Designing a minibinder for a CHRD domain-containing protein

The target is a CHRD domain-containing protein from Pelagicoccus enzymogenes.

Target sequence: MKKYITTLLALAAFTVAQTASALHYTEFYVELDGASEVGSPGDPDGTAWGTLKIDQATNEIVWSFWADNILVPIIGFHIHNAPAGQNGPVVFNFDGMLWGSAIDPVAANILAAPQDYYLNIHTQEYPAGAVRGQVANAVPDTSAAAVGGLAIGLCMIAARRLRKKEAEAA

Starting binder: MEEIDKYIDKQLKLAEDPNISAKDYRQKVQNDEILLLQKLNKNASPEERAQYYEITGELKPAFMADYAEVKAKQAAQ

All structures and binding outcomes here are computed predictions, and none comes from an experiment.

1. What does p.Glu16Leu + p.Gln30Glu + p.Leu35Ile do to the starting binder? Predicted affinity decreases, so the start remains the baseline. In the binder's first helix, Leu16 cannot keep glutamate's salt bridge to target Arg161. In its second, Glu30 still hydrogen-bonds to the backbone of target Leu98 but loses Gly96, while Ile35 retains the contact with target Val72. The lost polar links may matter, though no swap is tested alone.

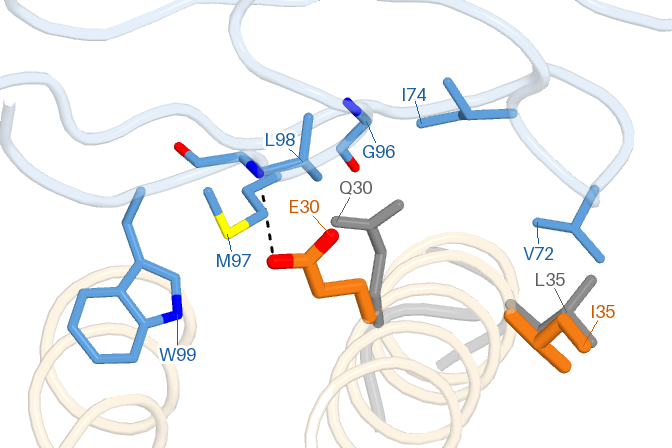
Swaps p.Gln30Glu + p.Leu35Ile near target Val72, Gly96 and Leu98, with old side chains gray, new ones orange and target residues blue. Each close-up shows one of several predicted models, with close polar atoms joined by dashes; the text goes by what most predictions agree on, which may be fewer bonds.

2. How does p.Glu58Leu fare in the binder's third helix? It is about level by the score and is not kept. Leucine rests against target Gly149 and Ile152, as glutamate does, and adds Met156. Other contacts come and go, and the extra nonpolar surface brings no net benefit.

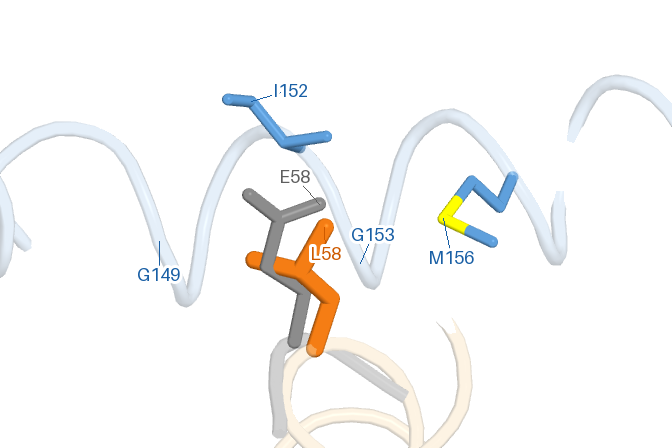
Swap p.Glu58Leu beside target Gly149, Ile152 and Met156.

3. What follows from p.Asp5Ser + p.Ile34Phe + p.Met64Ser, one swap in each helix? The variant is a far poorer predicted binder and is dropped. In the baseline, Asp5 pairs with target Arg160, Ile34 nestles against target Ala67, Val72 and Leu98, and Met64 touches target Trp99. The variant cannot be placed reliably, so lost charge, added bulk and lost packing remain only possible causes.

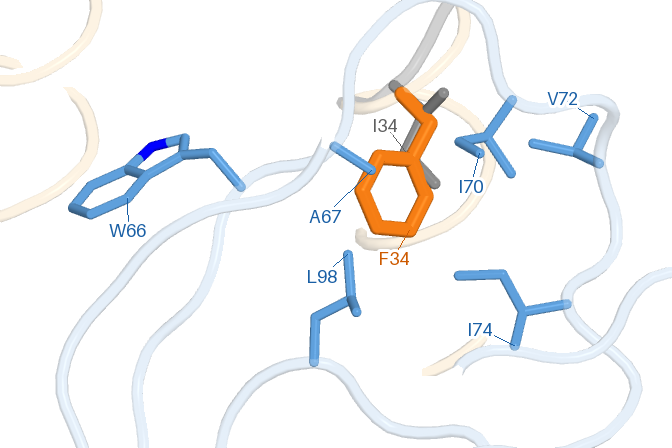
Swap p.Ile34Phe, overlaid on the earlier pose, near target Ala67, Val72 and Leu98.

4. Does p.Gln27Glu, in the second helix, make a difference? Predicted affinity is essentially unchanged, and the baseline stays. Binder Gln27 lies against target Met97, whereas the charged glutamate only grazes it.

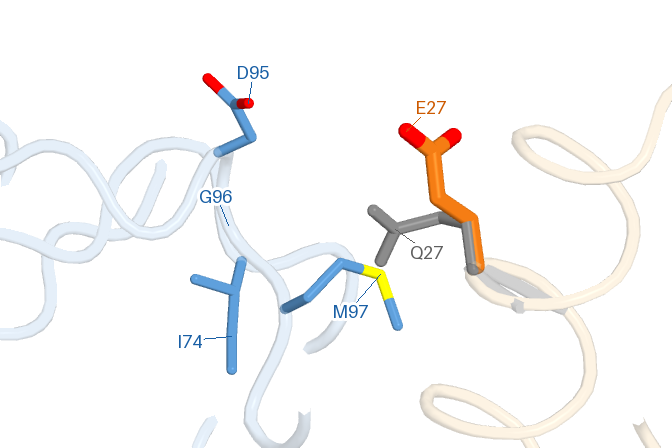
Swap p.Gln27Glu near target Asp95 and Met97.

5. What about p.Gln27Ser at the same spot? This too scores about the same and is set aside. The short serine hardly reaches target Met97, so both rounds suggest that this contact contributes little.

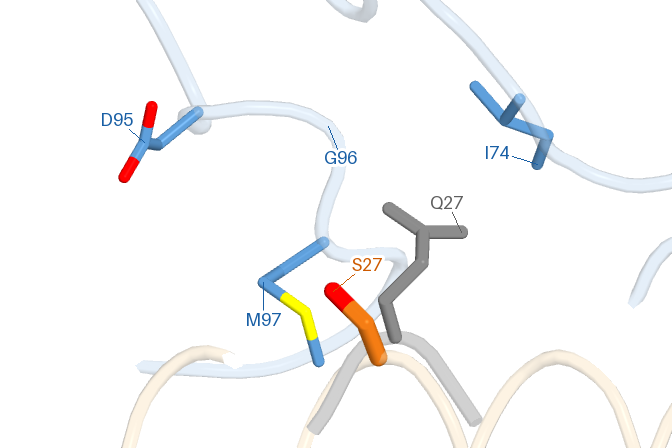
Swap p.Gln27Ser near target Asp95 and Met97.

6. What happens next door with p.Arg26Lys? The design is predicted to bind more tightly and becomes the baseline. Like arginine, binder Lys26 leans on target Met97 and hydrogen-bonds to the backbone of Trp99, but it also packs against that tryptophan. The slimmer side chain may fit better while keeping the positive charge, though contacts along the target's helix also shift.

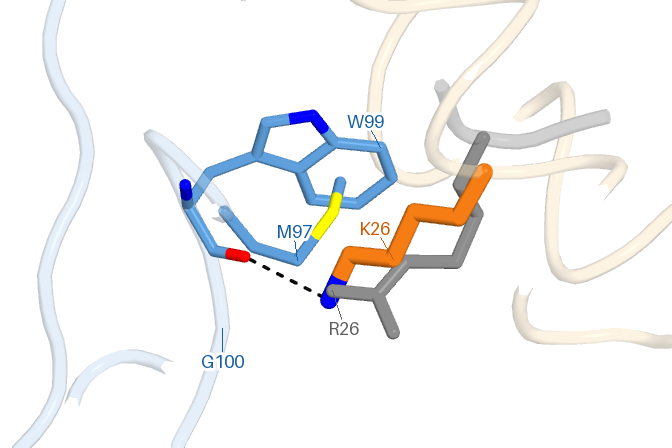
Swap p.Arg26Lys beside target Met97 and Trp99.

7. How does p.Asn41His, further along the second helix, compare? Predicted affinity holds steady, so the swap is not adopted. Binder Asn41 scarcely meets target Asp68, while histidine packs against it and forms a hydrogen bond. Such a bond may simply replace one with water.

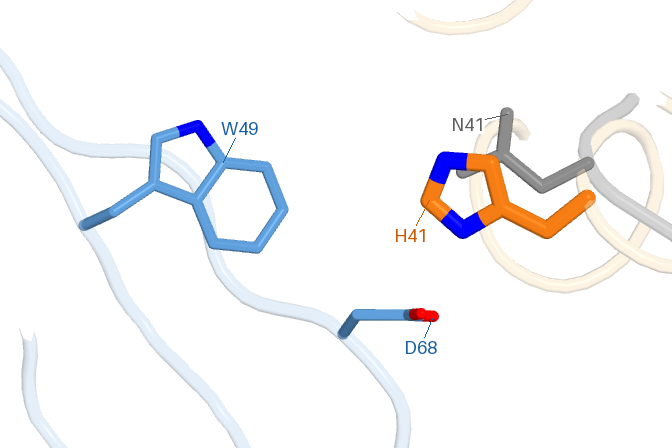
Swap p.Asn41His near target Trp49 and Asp68.

8. What is the effect of p.Leu12Glu + p.Gly57Ala + p.Lys60Arg? The trio is superior by the score and joins Lys26 in the baseline. In the first helix, Glu12 trades leucine's packing on target Ile157 and Arg161 for salt bridges to Arg160 and Arg161. In the third, Ala57 sets a methyl group against target Trp66, which glycine hardly reaches. Arg60 keeps lysine's contact with target Trp99, adds Trp66, and hydrogen-bonds to Ser64 and the Phe65 backbone. Each change makes chemical sense, but none can be credited alone.

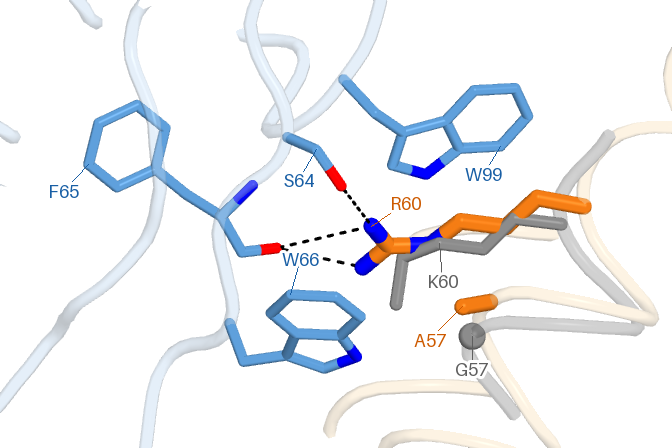
Swaps p.Lys60Arg + p.Gly57Ala beside target Ser64, Phe65, Trp66 and Trp99.

9. Where does p.Leu59Phe, in the third helix, lead? Predicted affinity decreases sharply, and leucine stays. Binder Leu59 sits against target Gly153 and Ile157. With phenylalanine the binder shifts, losing Asp5's salt bridges, and the ring meets target Tyr4 and Thr7 instead. It may be too bulky for the original fit.

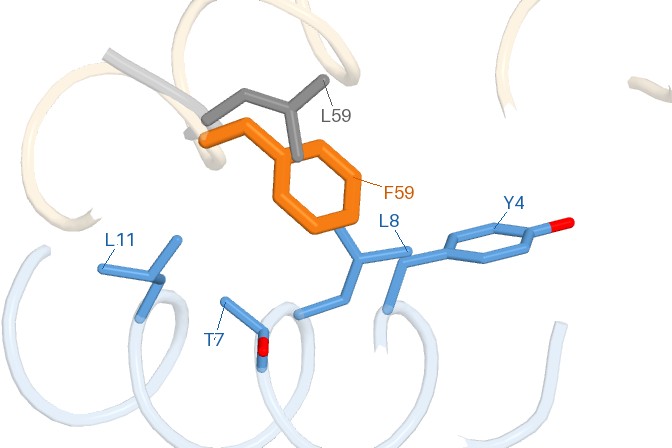
Swap p.Leu59Phe near target Tyr4 and Thr7, with the old binder overlaid on the new pose.

10. What does p.Ala57Leu change? The result is inferior by the score, so alanine remains. Both binder residues touch target Trp66, and the contacts do not explain the difference. Space beside the ring may be limited.

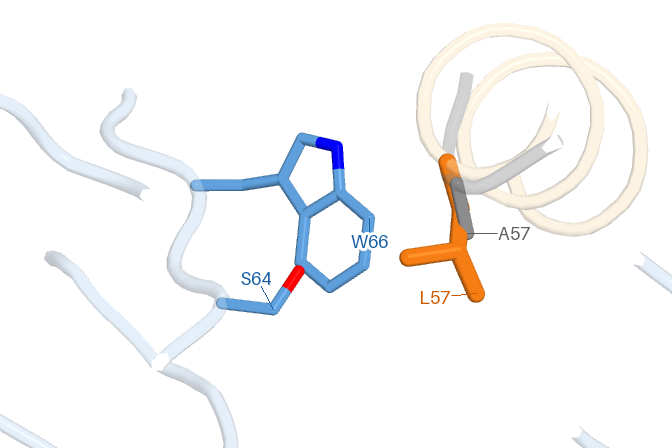
Swap p.Ala57Leu near target Ser64 and Trp66.

11. How does the binder respond to p.Glu58Asp? It is predicted to bind more weakly, and the swap is discarded. In this baseline, Glu58 packs on target Leu150, Ala151 and Leu154 and hydrogen-bonds to the backbone of Ala151, Ile152 and Gly153. The shorter aspartate loses both leucines and the bond to Ala151. Since leucine is tolerated here in round 2, on an earlier baseline, reach may matter more than charge.

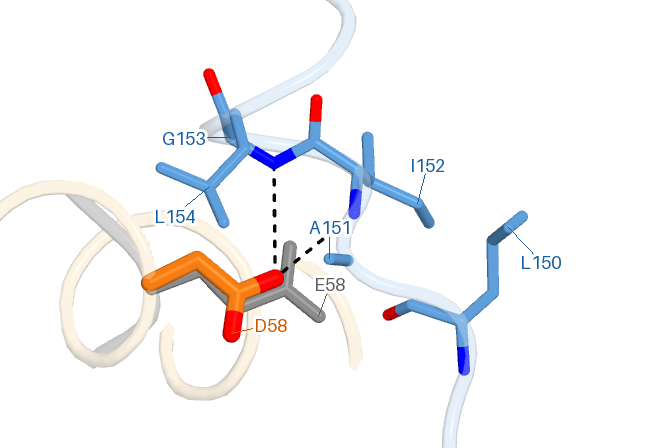
Swap p.Glu58Asp beside target Leu150 through Leu154.

12. And p.Asp66Glu, later in the third helix? Predicted affinity increases, making this the new baseline. Either acid forms a salt bridge with target Arg161, so that contact alone does not explain the gain. The longer side chain may let the binder settle differently: its Lys23 now pairs with target Asp95, and its Lys26 regains contacts with target Trp99 lost in round 8.

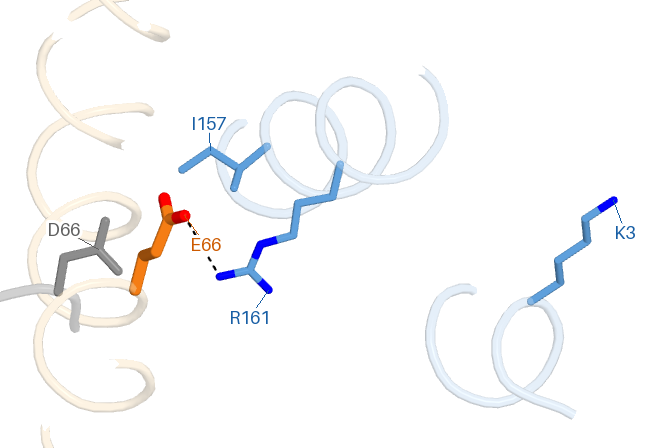
Swap p.Asp66Glu near target Ile157 and Arg161.

13. What comes of p.Glu33Phe in the second helix? The design is predicted to bind much more weakly and is not kept. Binder Glu33 only brushes target Trp66, whereas phenylalanine packs on target Trp99. The binder moves, and its Ile8 and Asp9 lose target Arg160. The new aromatic contact seems to come at the expense of the wider fit.

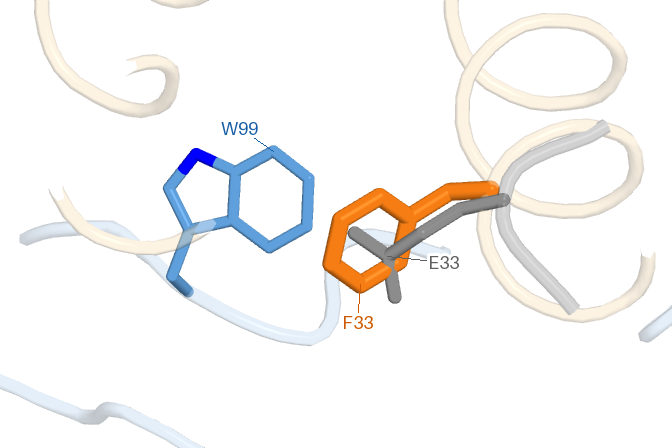
Swap p.Glu33Phe near target Trp99, with the old binder overlaid on the new pose.

14. Does p.Met64Ala, in the third helix, matter? The score is much the same, and methionine stays. Alanine loses the contact with target Trp99, but binder Val29 now touches that ring and may compensate.

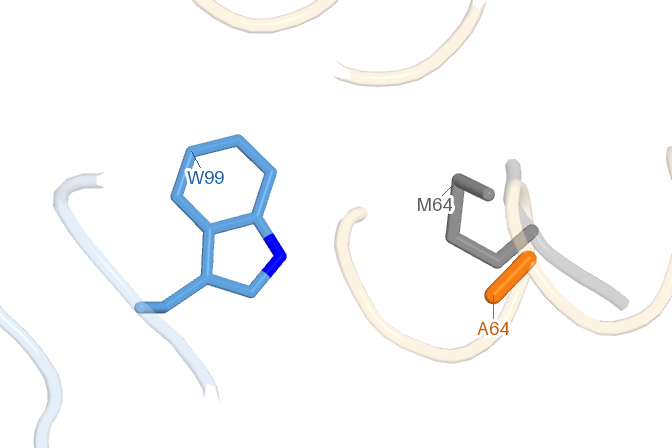
Swap p.Met64Ala near target Trp99.

15. How does p.Glu12Gln + p.Ala62Ser + p.Glu66Asp turn out? It is a poorer predicted binder, so the baseline stands. Neutral Gln12 loses the salt bridge to target Arg160, polar Ser62 leaves target Gly153 and Leu154, and Asp66 no longer holds target Arg161. The whole binder shifts. Round 12 favors glutamate at binder position 66, but the other swaps' shares are unknown.

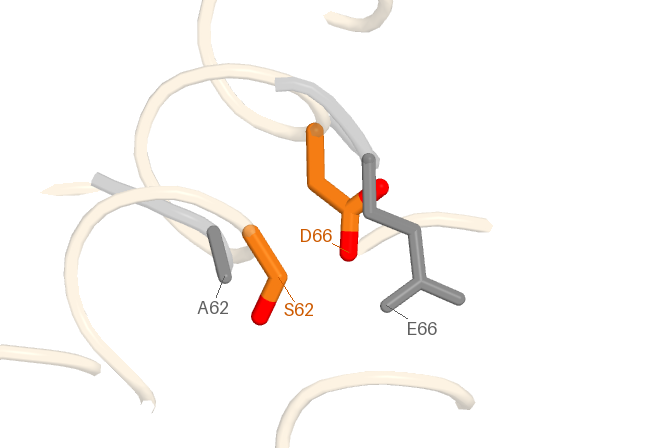
Swaps p.Ala62Ser + p.Glu66Asp, with the old binder overlaid on the new pose and no target residue close enough to draw.

The best design comes from round 12 and carries p.Leu12Glu + p.Arg26Lys + p.Gly57Ala + p.Lys60Arg + p.Asp66Glu. It is far superior to the start by the score, with a confidently modelled interface.

Final binder: MEEIDKYIDKQEKLAEDPNISAKDYKQKVQNDEILLLQKLNKNASPEERAQYYEITAELRPAFMAEYAEVKAKQAAQ

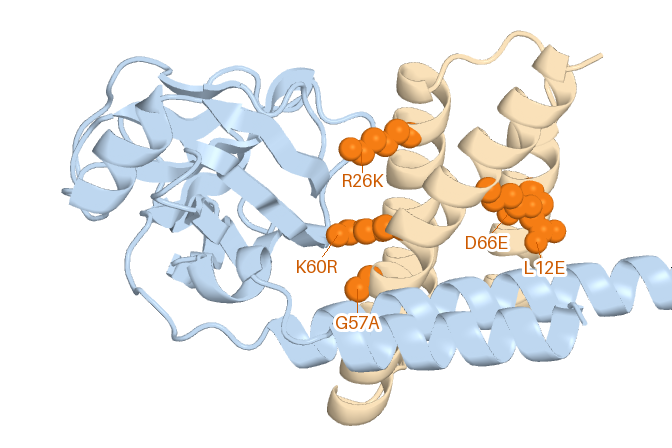
The final complex, with the target pale blue, the binder pale orange and side chains that differ from the start as orange spheres.

The predictions favor acidic binder residues facing the target's helical arginines: Asp5, Asp9 and Glu12 at Arg160, and Glu66 at Arg161. The nonpolar part of that helix takes binder Pro61, Ala62 and Phe63, with a side chain longer than aspartate at 58. Around target Trp66 and Trp99, the favored binder has a small Ala57 and the long, basic Lys26 and Arg60. Against the target's loops, binder Gln30 supplies backbone hydrogen bonds, while Ile34 and Leu35 cover Val72. Binder positions 27, 41 and 64 appear tolerant. The predictions argue against phenylalanine at binder positions 33 or 59, leucine at 57, and combinations that remove acids facing the arginines.